The target is a DUF982 domain-containing protein from Mesorhizobium, and the sequence used here may be just one domain of it.

Target sequence: MQDKRFDMPVSVALGRSGNTIYKVERVAQAADVLLNRWPAVTGKSHVAARRACLAVLDGIKEASVARAAFVKAAADADILREDDYGRG

The site is mostly helical. On the target, Ala31, Leu35, Cys53, Leu54 and Leu57 offer a nonpolar surface, joined by Met1 from a loop. Polar and charged residues accompany them, including Asp32, Asn36, Arg37, Arg50, Arg51 and Asp58. The binder is a 92-residue helical minibinder.

Starting binder sequence: SAAEAKALVTLFLLTQSSIAELAEELKDRLTDPDLLKSIREVHEKAAEYKKLIAEGGEAFYESMSKAEIEEAKAILEKAKAAHKKLIELEKQ

A model of the two together, with the target as the first chain:
């Protein structure tokens, strides 16, 4: 099993008051955040993100699929931060 | 290595979370005793890992022996097999 890298990192605000910024660069890291660090499990987007990460780690899908699902889950949880690192 | 251990356990926990969701959705149709036993074993191991992660964080992965890593690989394969059977049942 090969851990896959995102083409661009995703920054999420975690911790008790949302003050810890995690820069997520890999699919396995995104999965760890979803499973073990998420503030509260909410809705279908969290499920979809976990399923996408699983599919990528199984070699069935590209890392970009997991990234898109993770971004949507983070946005839905209102923890998505730093829209991009180089929009230019 | 600790990075390999983390990847293995994370993949297992992902698989178990999907199993839990599918098993709940399919519960009235989930009658195969061998599959039910596998799911129970997967859930029990997942609970064990989650407790160890909550207690030790990254140190848990660093402490995993070669035998424990092989055990993680074995339970991961059991989880993958159970997951596949649940997906097949869902499509019926």
């Amino acid at each position: 099993m090969q851990d896959k890298r995102f083409d661009m990192p995703v920054s999420v605000a975690l911790g008790r008051s949302g003050n810890t910024i995690y820069k997520v660069e890999r699919v396995a890291q995104a999965a760890d955040v979803l499973l073990n660090r998420w503030p509260a499990v909410t809705g279908k987007s969290h499920v979809a993100a976990r399923r996408a990460c699983l599919a990528v780690l199984d070699g069935i899908k590209e890392a970009s699929v997991a990234r898109a699902a993770f971004v949507k889950a983070a946005a839905d949880a209102d923890i998505l931060r730093e829209d991009d690192y180089g929009r230019g | 290595s600790a990075a390999e251990a983390k990847a293995l356990v994370t993949l297992f926990l992902l698989t178990q979370s999907s199993i839990a969701e599918l098993a709940e959705e399919l519960k009235d149709r989930l009658t195969d005793p061998d599959l039910l036993k596998s799911i129970r074993e997967v859930h029990e191991k997942a609970a064990e890992y989650k407790k160890l992660i909550a207690e030790g964080g990254e140190a848990f992965y660093e402490s995993m022996s070669k035998a424990e890593i092989e055990e993680a690989k074995a339970i991961l394969e059991k989880a993958k097999a159970a997951h596949k059977k649940l997906i097949e049942l869902e499509k019926q």

Initially, the binder's first helix supplies most of the contacts. Its Thr10, Leu11 and Leu14 rest on the nonpolar surface, while its Lys6, Ser17 and Glu21 meet charged target residues. All structures and binding effects described here are predictions from modelled interfaces, not measurements. Each trial mutates the binder and is compared with the reference, the best design up to that point.

Trial 1 makes p.Leu11Ile in the first helix, and predicted affinity is essentially unchanged. Isoleucine touches the same target residues as leucine, Met1 and Leu57, and the binder's Leu13 picks up a contact with the target's Leu35. The two isomers are equally large and similarly hydrophobic, so moving the branch point apparently matters little here. The starting design remains the reference.

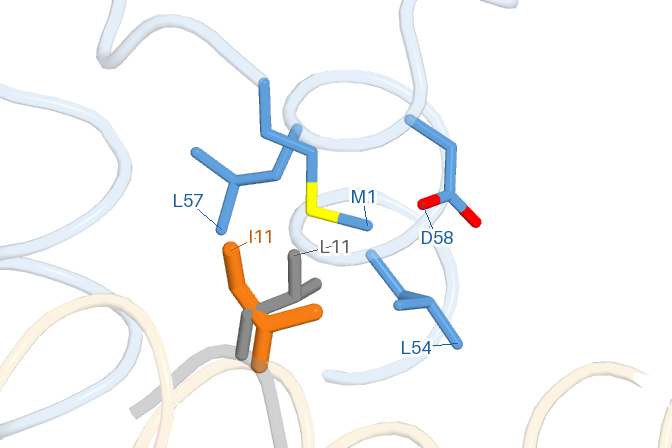
The p.Leu11Ile mutation beside target Met1, Leu54, Leu57 and Asp58, with the old side chain in gray, the new one in orange and target residues in blue. The close-ups each come from a single predicted structure, whose polar contacts are dashed; the description keeps to bonds found in a majority of the models.

Trial 2 combines p.Leu14Phe with p.Lys80Arg and is predicted to destabilize the complex severely. In the reference, the binder's Leu14 nestles among target Ala31, Leu35, Arg50, Cys53 and Leu54, while Lys80, on the fourth helix, forms a salt bridge with target Asp58. The variant cannot be placed reliably on the target. Arginine preserves the charge at position 80, so a rigid ring crowding the space around position 14 is the likelier cause, although the pair does not separate them. Neither mutation is kept.

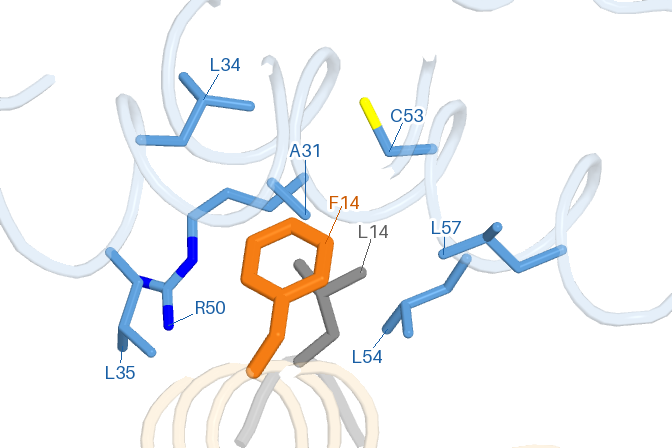
The p.Leu14Phe mutation among target Ala31, Leu35, Arg50, Cys53 and Leu54.

In trial 3, p.Lys6Arg is predicted to be neutral. The binder's Lys6 forms a salt bridge with target Asp32, but also lies near the like charge of target Arg37. Arginine holds no consistent contact, while Lys50 on the binder's second helix gains a hydrogen bond to the backbone of target Leu35. The original bridge may be worth little, or the new bond may offset its loss. The reference stands.

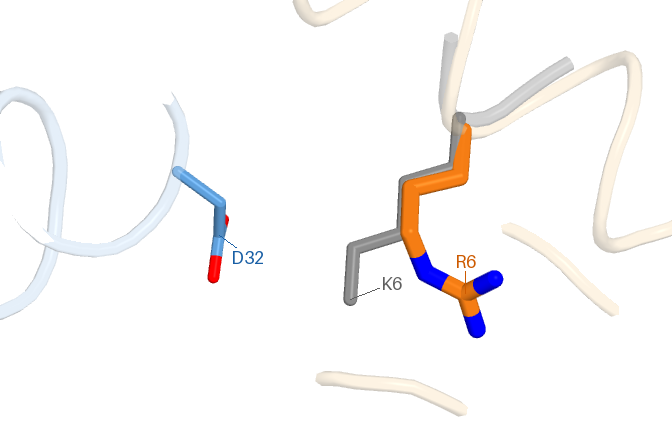
The p.Lys6Arg mutation near target Asp32.

Trial 4 pairs p.Lys6Phe with p.Leu11Met, and predicted affinity rises sharply. Phenylalanine gives up the salt bridge and lies against target Ala28 and Asp32, removing the positive charge near target Arg37. Methionine keeps the contacts with target Met1 and Leu57 and extends to Leu54. Elsewhere, binder Leu13 and Lys50 engage target Leu35, and binder Ser17 leans on target Arg50. Broader nonpolar coverage plausibly explains the gain, though neither mutation can claim it alone. This double mutant becomes the reference.

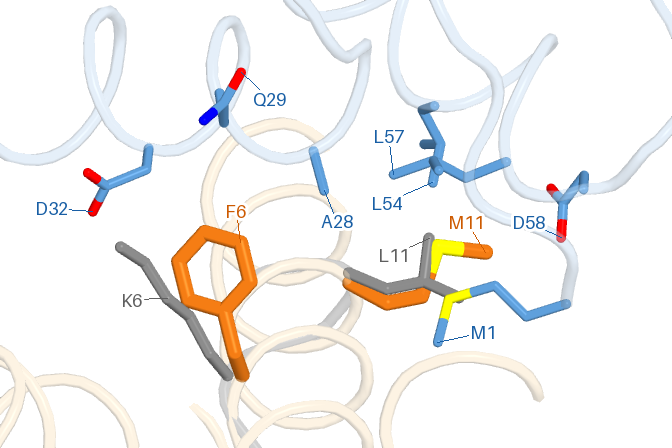
The p.Lys6Phe and p.Leu11Met mutations with target Met1, Ala28, Asp32, Leu54 and Leu57.

Trial 5 introduces p.Leu14Asp and p.Glu21Asp, a combination predicted to be strongly deleterious. No trustworthy binding arrangement emerges. Aspartate at position 14 would put a charge where leucine fills a largely hydrophobic pocket, and stripping water from a carboxylate is costly. At position 21, it shortens a side chain that touches target Val47 and now forms salt bridges with both Arg50 and Arg51. Either could contribute, and both are discarded.

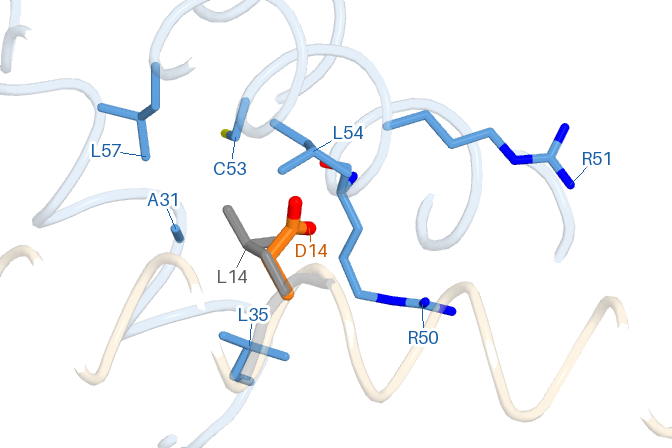
The p.Leu14Asp mutation, laid onto the earlier design's pose, among target Ala31, Leu35, Arg50, Cys53 and Leu54.

With p.Thr10Asn, trial 6 is predicted to stabilize the complex. The binder's threonine touches target Ala31, whereas asparagine lies against Asp32 and hydrogen-bonds to Asn36. An uncharged amide can both donate and accept hydrogen bonds, which seems to suit this polar edge of the site. Binder Phe6 also gains contact with target Gln29, and binder Leu8 with target Met1. Asn10 is carried into the new reference.

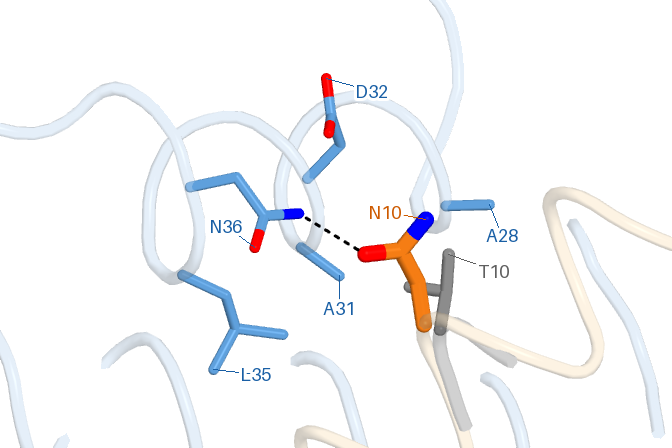
The p.Thr10Asn mutation beside target Ala31, Asp32 and Asn36.

Trial 7 changes the same position with p.Asn10Asp, and predicted affinity falls steeply. The contacts with target Asp32 and Asn36 give way to a complex too uncertain to interpret. Aspartate has nearly the shape of asparagine, but it cannot donate a side-chain hydrogen bond and would bring a negative charge next to Asp32. That points to chemistry rather than size as the problem. The reference keeps Asn10.

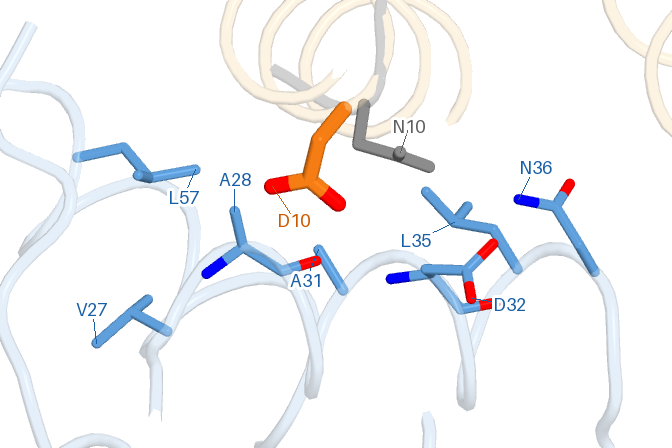
The p.Asn10Asp mutation, laid onto the earlier design's pose, near target Ala31, Asp32, Leu35 and Asn36.

In trial 8, p.Leu8Glu and p.Glu21Asp together are predicted to be very harmful. Glutamate at binder position 8 still touches target Met1, but offers that nonpolar residue a charged partner. The shorter Asp21 retains the salt bridge to target Arg50 while losing Arg51 and Val47. Aspartate also favors helices less than glutamate does. The damage cannot be divided between the mutations, and neither is retained.

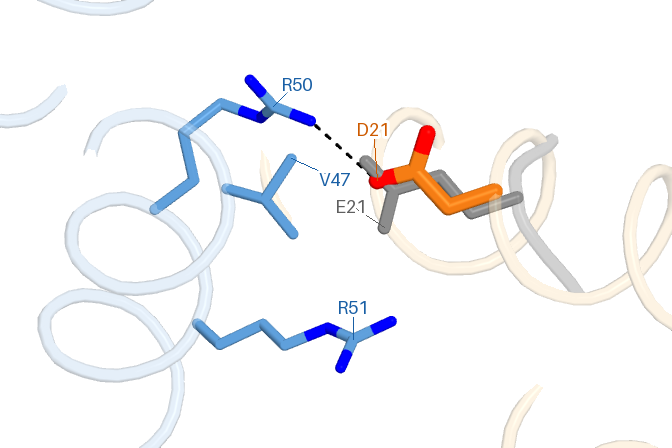
The p.Glu21Asp mutation with target Val47, Arg50 and Arg51.

Trial 9 tests p.Glu21Ala alone, and it is predicted to be harmless. Alanine loses both salt bridges, to target Arg50 and Arg51, along with the Val47 contact. Exposed salt bridges often yield little net benefit because water already solvates the separate charges well. Lost contacts at position 21 therefore seem insufficient to explain trial 8, leaving Glu8 or some cost peculiar to aspartate as suspects. With no gain, the reference keeps Glu21.

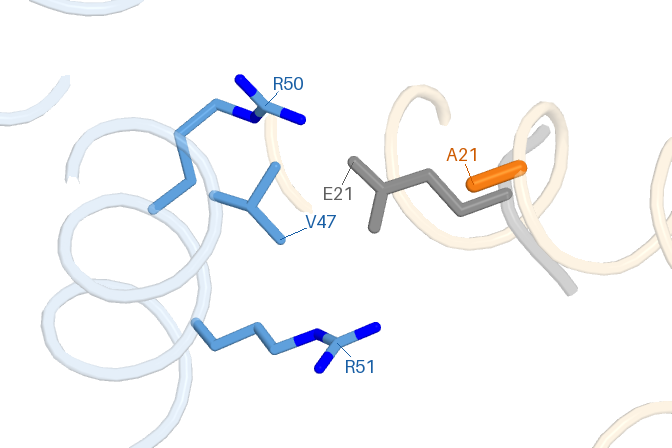
The p.Glu21Ala mutation with target Val47, Arg50 and Arg51.

Trial 10 brings p.Ala7Val and p.Ser17Glu, which leave predicted affinity about where it was. Valine retains alanine's contacts with target Met1 and Asp3 and adds Ala28. Glutamate replaces serine's hydrogen bond to target Arg50 with a salt bridge, while binder Glu21 slips off target Val47. Both mutations may be tolerated, or their effects may cancel. The reference is unchanged.

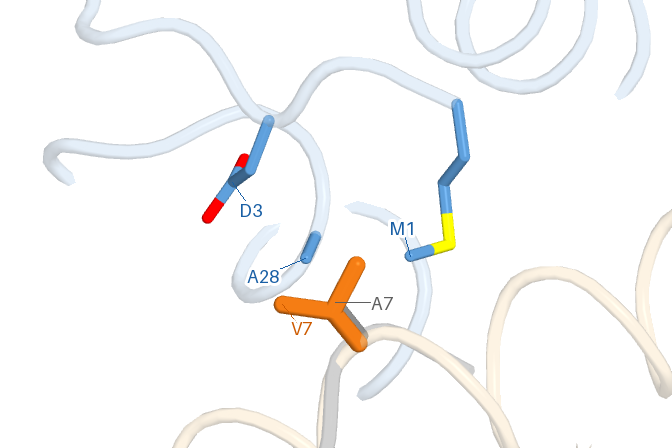
The p.Ala7Val mutation near target Met1, Asp3 and Ala28.

For trial 11, the mutations are p.Leu13His and p.Glu21Tyr, and they are predicted to destabilize the complex. Histidine only grazes target Leu35, where leucine sits firmly, and tyrosine trades both salt bridges for a faint contact with target Arg51. The binder also loses the Asn10 hydrogen bond and the Ile53 contact to target Asn36, plus the Lys50 bond to the target's Leu35 backbone. Since alanine is tolerated at position 21, this wider loosening is a better explanation than the missing bridges. The pair is dropped.

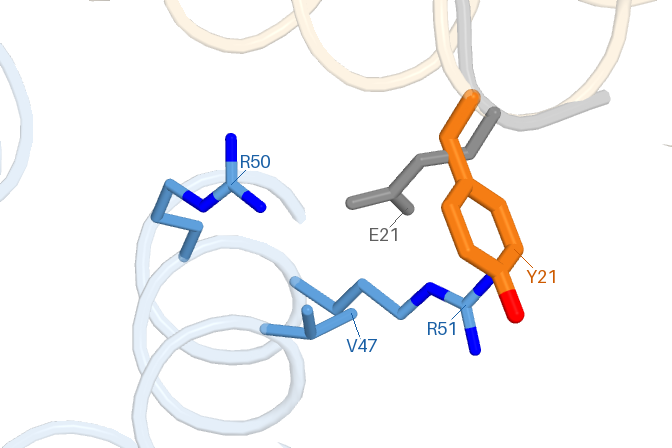
The p.Glu21Tyr mutation with target Val47, Arg50 and Arg51.

Trial 12 joins p.Leu8Lys to p.Ile53Ala, and predicted affinity drops a long way. Lysine scarcely reaches target Met1, and alanine, on the second helix, only brushes target Asn36, which isoleucine covers. Binder Ala7 loses Met1 too, and the hydrogen bonds from binder Asn10 and Lys50 to target Asn36 and Leu35 disappear. Both charges tried at position 8 accompany large losses, suggesting a nonpolar preference, but each comes with a second mutation. The reference retains Leu8 and Ile53.

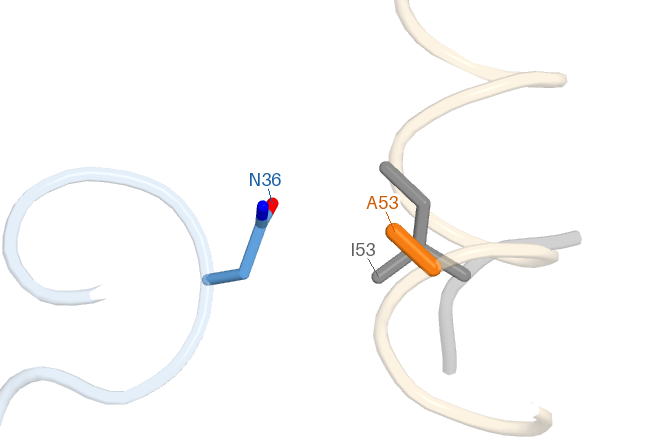
The p.Ile53Ala mutation beside target Asn36.

Trial 13 makes p.Phe6Leu and p.Met11Tyr, and the pair is predicted to be beneficial. Leucine covers the same target residues as phenylalanine, Ala28, Gln29 and Asp32. Tyrosine preserves methionine's contacts in the reference, target Met1, Leu54, Leu57 and Asp58, and adds a hydrogen bond to Asp58. A ring tipped with a hydroxyl seems well matched to a nonpolar patch bordered by an acid.

Meanwhile, Tyr61 on the binder's third helix now touches and hydrogen-bonds to target Asp32, and binder Asn10 reaches target Ala31. Binder Leu13 and Glu21 lose their contacts with target Leu35 and Val47, respectively. The credit belongs to the pair, and both mutations enter the reference.

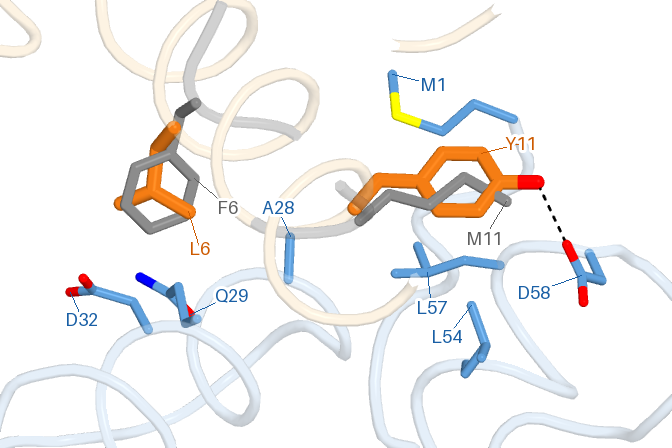
The p.Phe6Leu and p.Met11Tyr mutations with target Met1, Ala28, Gln29, Asp32, Leu54, Leu57 and Asp58.

In trial 14, p.Ala7Ser is predicted to make no appreciable difference. Serine exchanges alanine's contacts with target Met1 and Asp3 for a hydrogen bond to Arg26, and binder Tyr11 gains one to the backbone of target Leu57. New hydrogen bonds need not help when they replace other contacts and bonds to water. Ala7 stays in the reference.

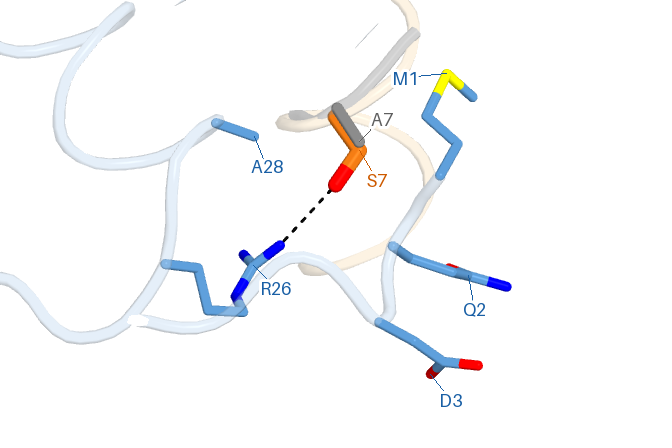
The p.Ala7Ser mutation near target Met1, Asp3 and Arg26.

Trial 15 couples p.Asn10Lys with p.Tyr61His and is predicted to be highly deleterious. Lysine forms a salt bridge with target Asp32 but gives up Ala31 and the hydrogen bond to Asn36. Histidine fails to keep tyrosine's hold on Asp32. Binder Leu6 loses target Ala28 and Asp32, and binder Ala7 loses target Met1, while binder Leu22 and Glu90 acquire contacts with target Arg51. The binder appears to shift, and the added charge pairing does not compensate. Neither mutation is adopted.

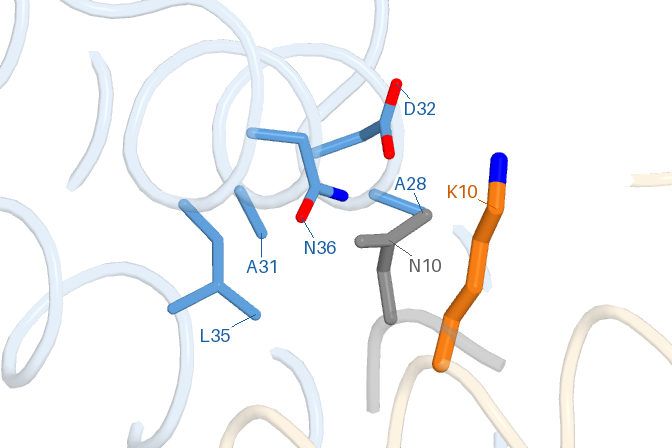
The p.Asn10Lys mutation near target Ala31, Asp32 and Asn36.

Trial 16 applies p.Lys50Trp and p.Tyr61Lys, which are predicted to destabilize the complex greatly. Tryptophan rests on target Leu35 but lacks lysine's hydrogen bonds to that residue's backbone and to Asn36. Lys61 finds no stable partner, despite a charge that could complement target Asp32. Binder Asn10 gains a hydrogen bond to Asp32 and a contact with Leu35, but binder Leu6 and Ala7 again lose contacts. Both replacements of Tyr61 coincide with this slippage, hinting that it braces the interface. The reference is kept.

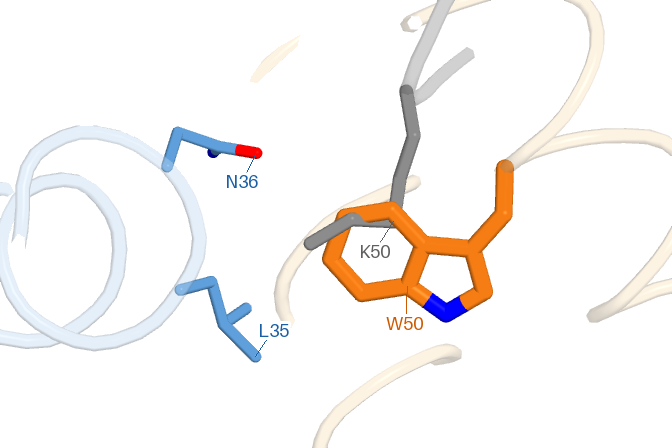
The p.Lys50Trp mutation beside target Leu35 and Asn36.

Trial 17 combines p.Leu14Trp and p.Thr15Leu, and predicted affinity falls drastically. In the reference, binder Leu14 fills its pocket while Thr15 only skims target Leu54. The variant has no dependable placement on the target. As with phenylalanine, a large ring at position 14 probably does not fit, although Leu15 may share the blame. Both mutations are rejected.

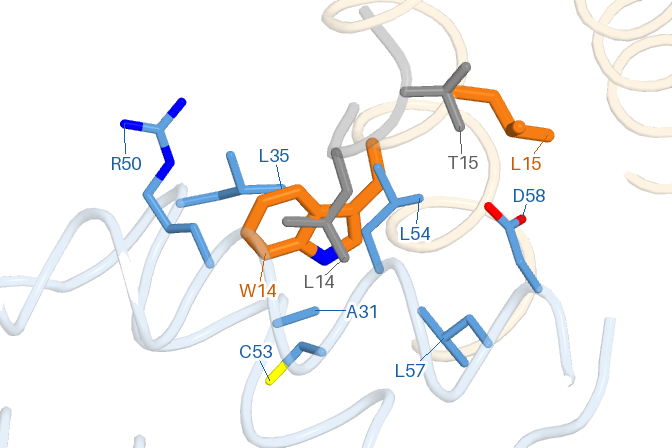
The p.Leu14Trp and p.Thr15Leu mutations near target Ala31, Leu35, Arg50, Cys53 and Leu54.

The best design overall comes from trial 13 and differs from the start by p.Lys6Leu, p.Thr10Asn and p.Leu11Tyr. Its predicted affinity is far higher than that of the starting binder, and its interface is modelled with confidence.

Final binder sequence: SAAEALALVNYFLLTQSSIAELAEELKDRLTDPDLLKSIREVHEKAAEYKKLIAEGGEAFYESMSKAEIEEAKAILEKAKAAHKKLIELEKQ

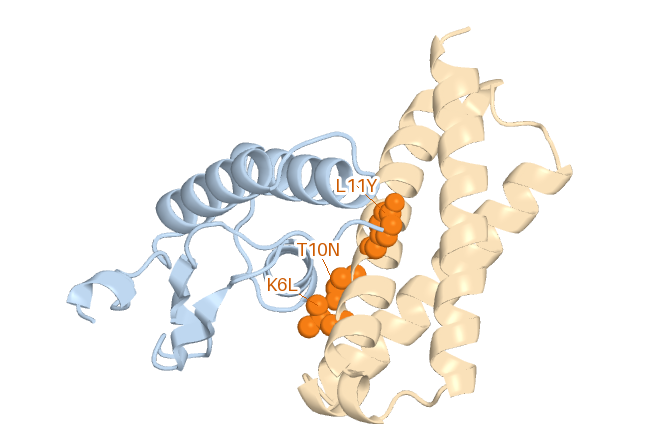
The whole final complex, with the target in pale blue, the binder in pale orange and the side chains that differ from the start as orange spheres.

The predictions favor a binder whose first helix carries the interface through positions 6, 10, 11 and 14. Position 6 suits a hydrophobic side chain over target Ala28, Gln29 and Asp32. Position 10 does best with an uncharged amide reaching target Asn36. Position 11 accommodates tyrosine, covering target Met1, Leu54 and Leu57 while bonding to Asp58. Position 14 appears to need leucine's size and nonpolar character. Binder Leu8, Lys50, Ile53 and Tyr61 look worth preserving as support, though they, like Leu14, are changed only in pairs.

There is more latitude at binder position 7, and the salt bridges from position 21 appear dispensable. The predictions argue most directly against aspartate at position 10 and, less cleanly, against lysine there, charges at position 8, and aromatic or acidic side chains at position 14. Overall, they favor fitted nonpolar contacts edged by uncharged hydrogen-bonding groups over additional salt bridges.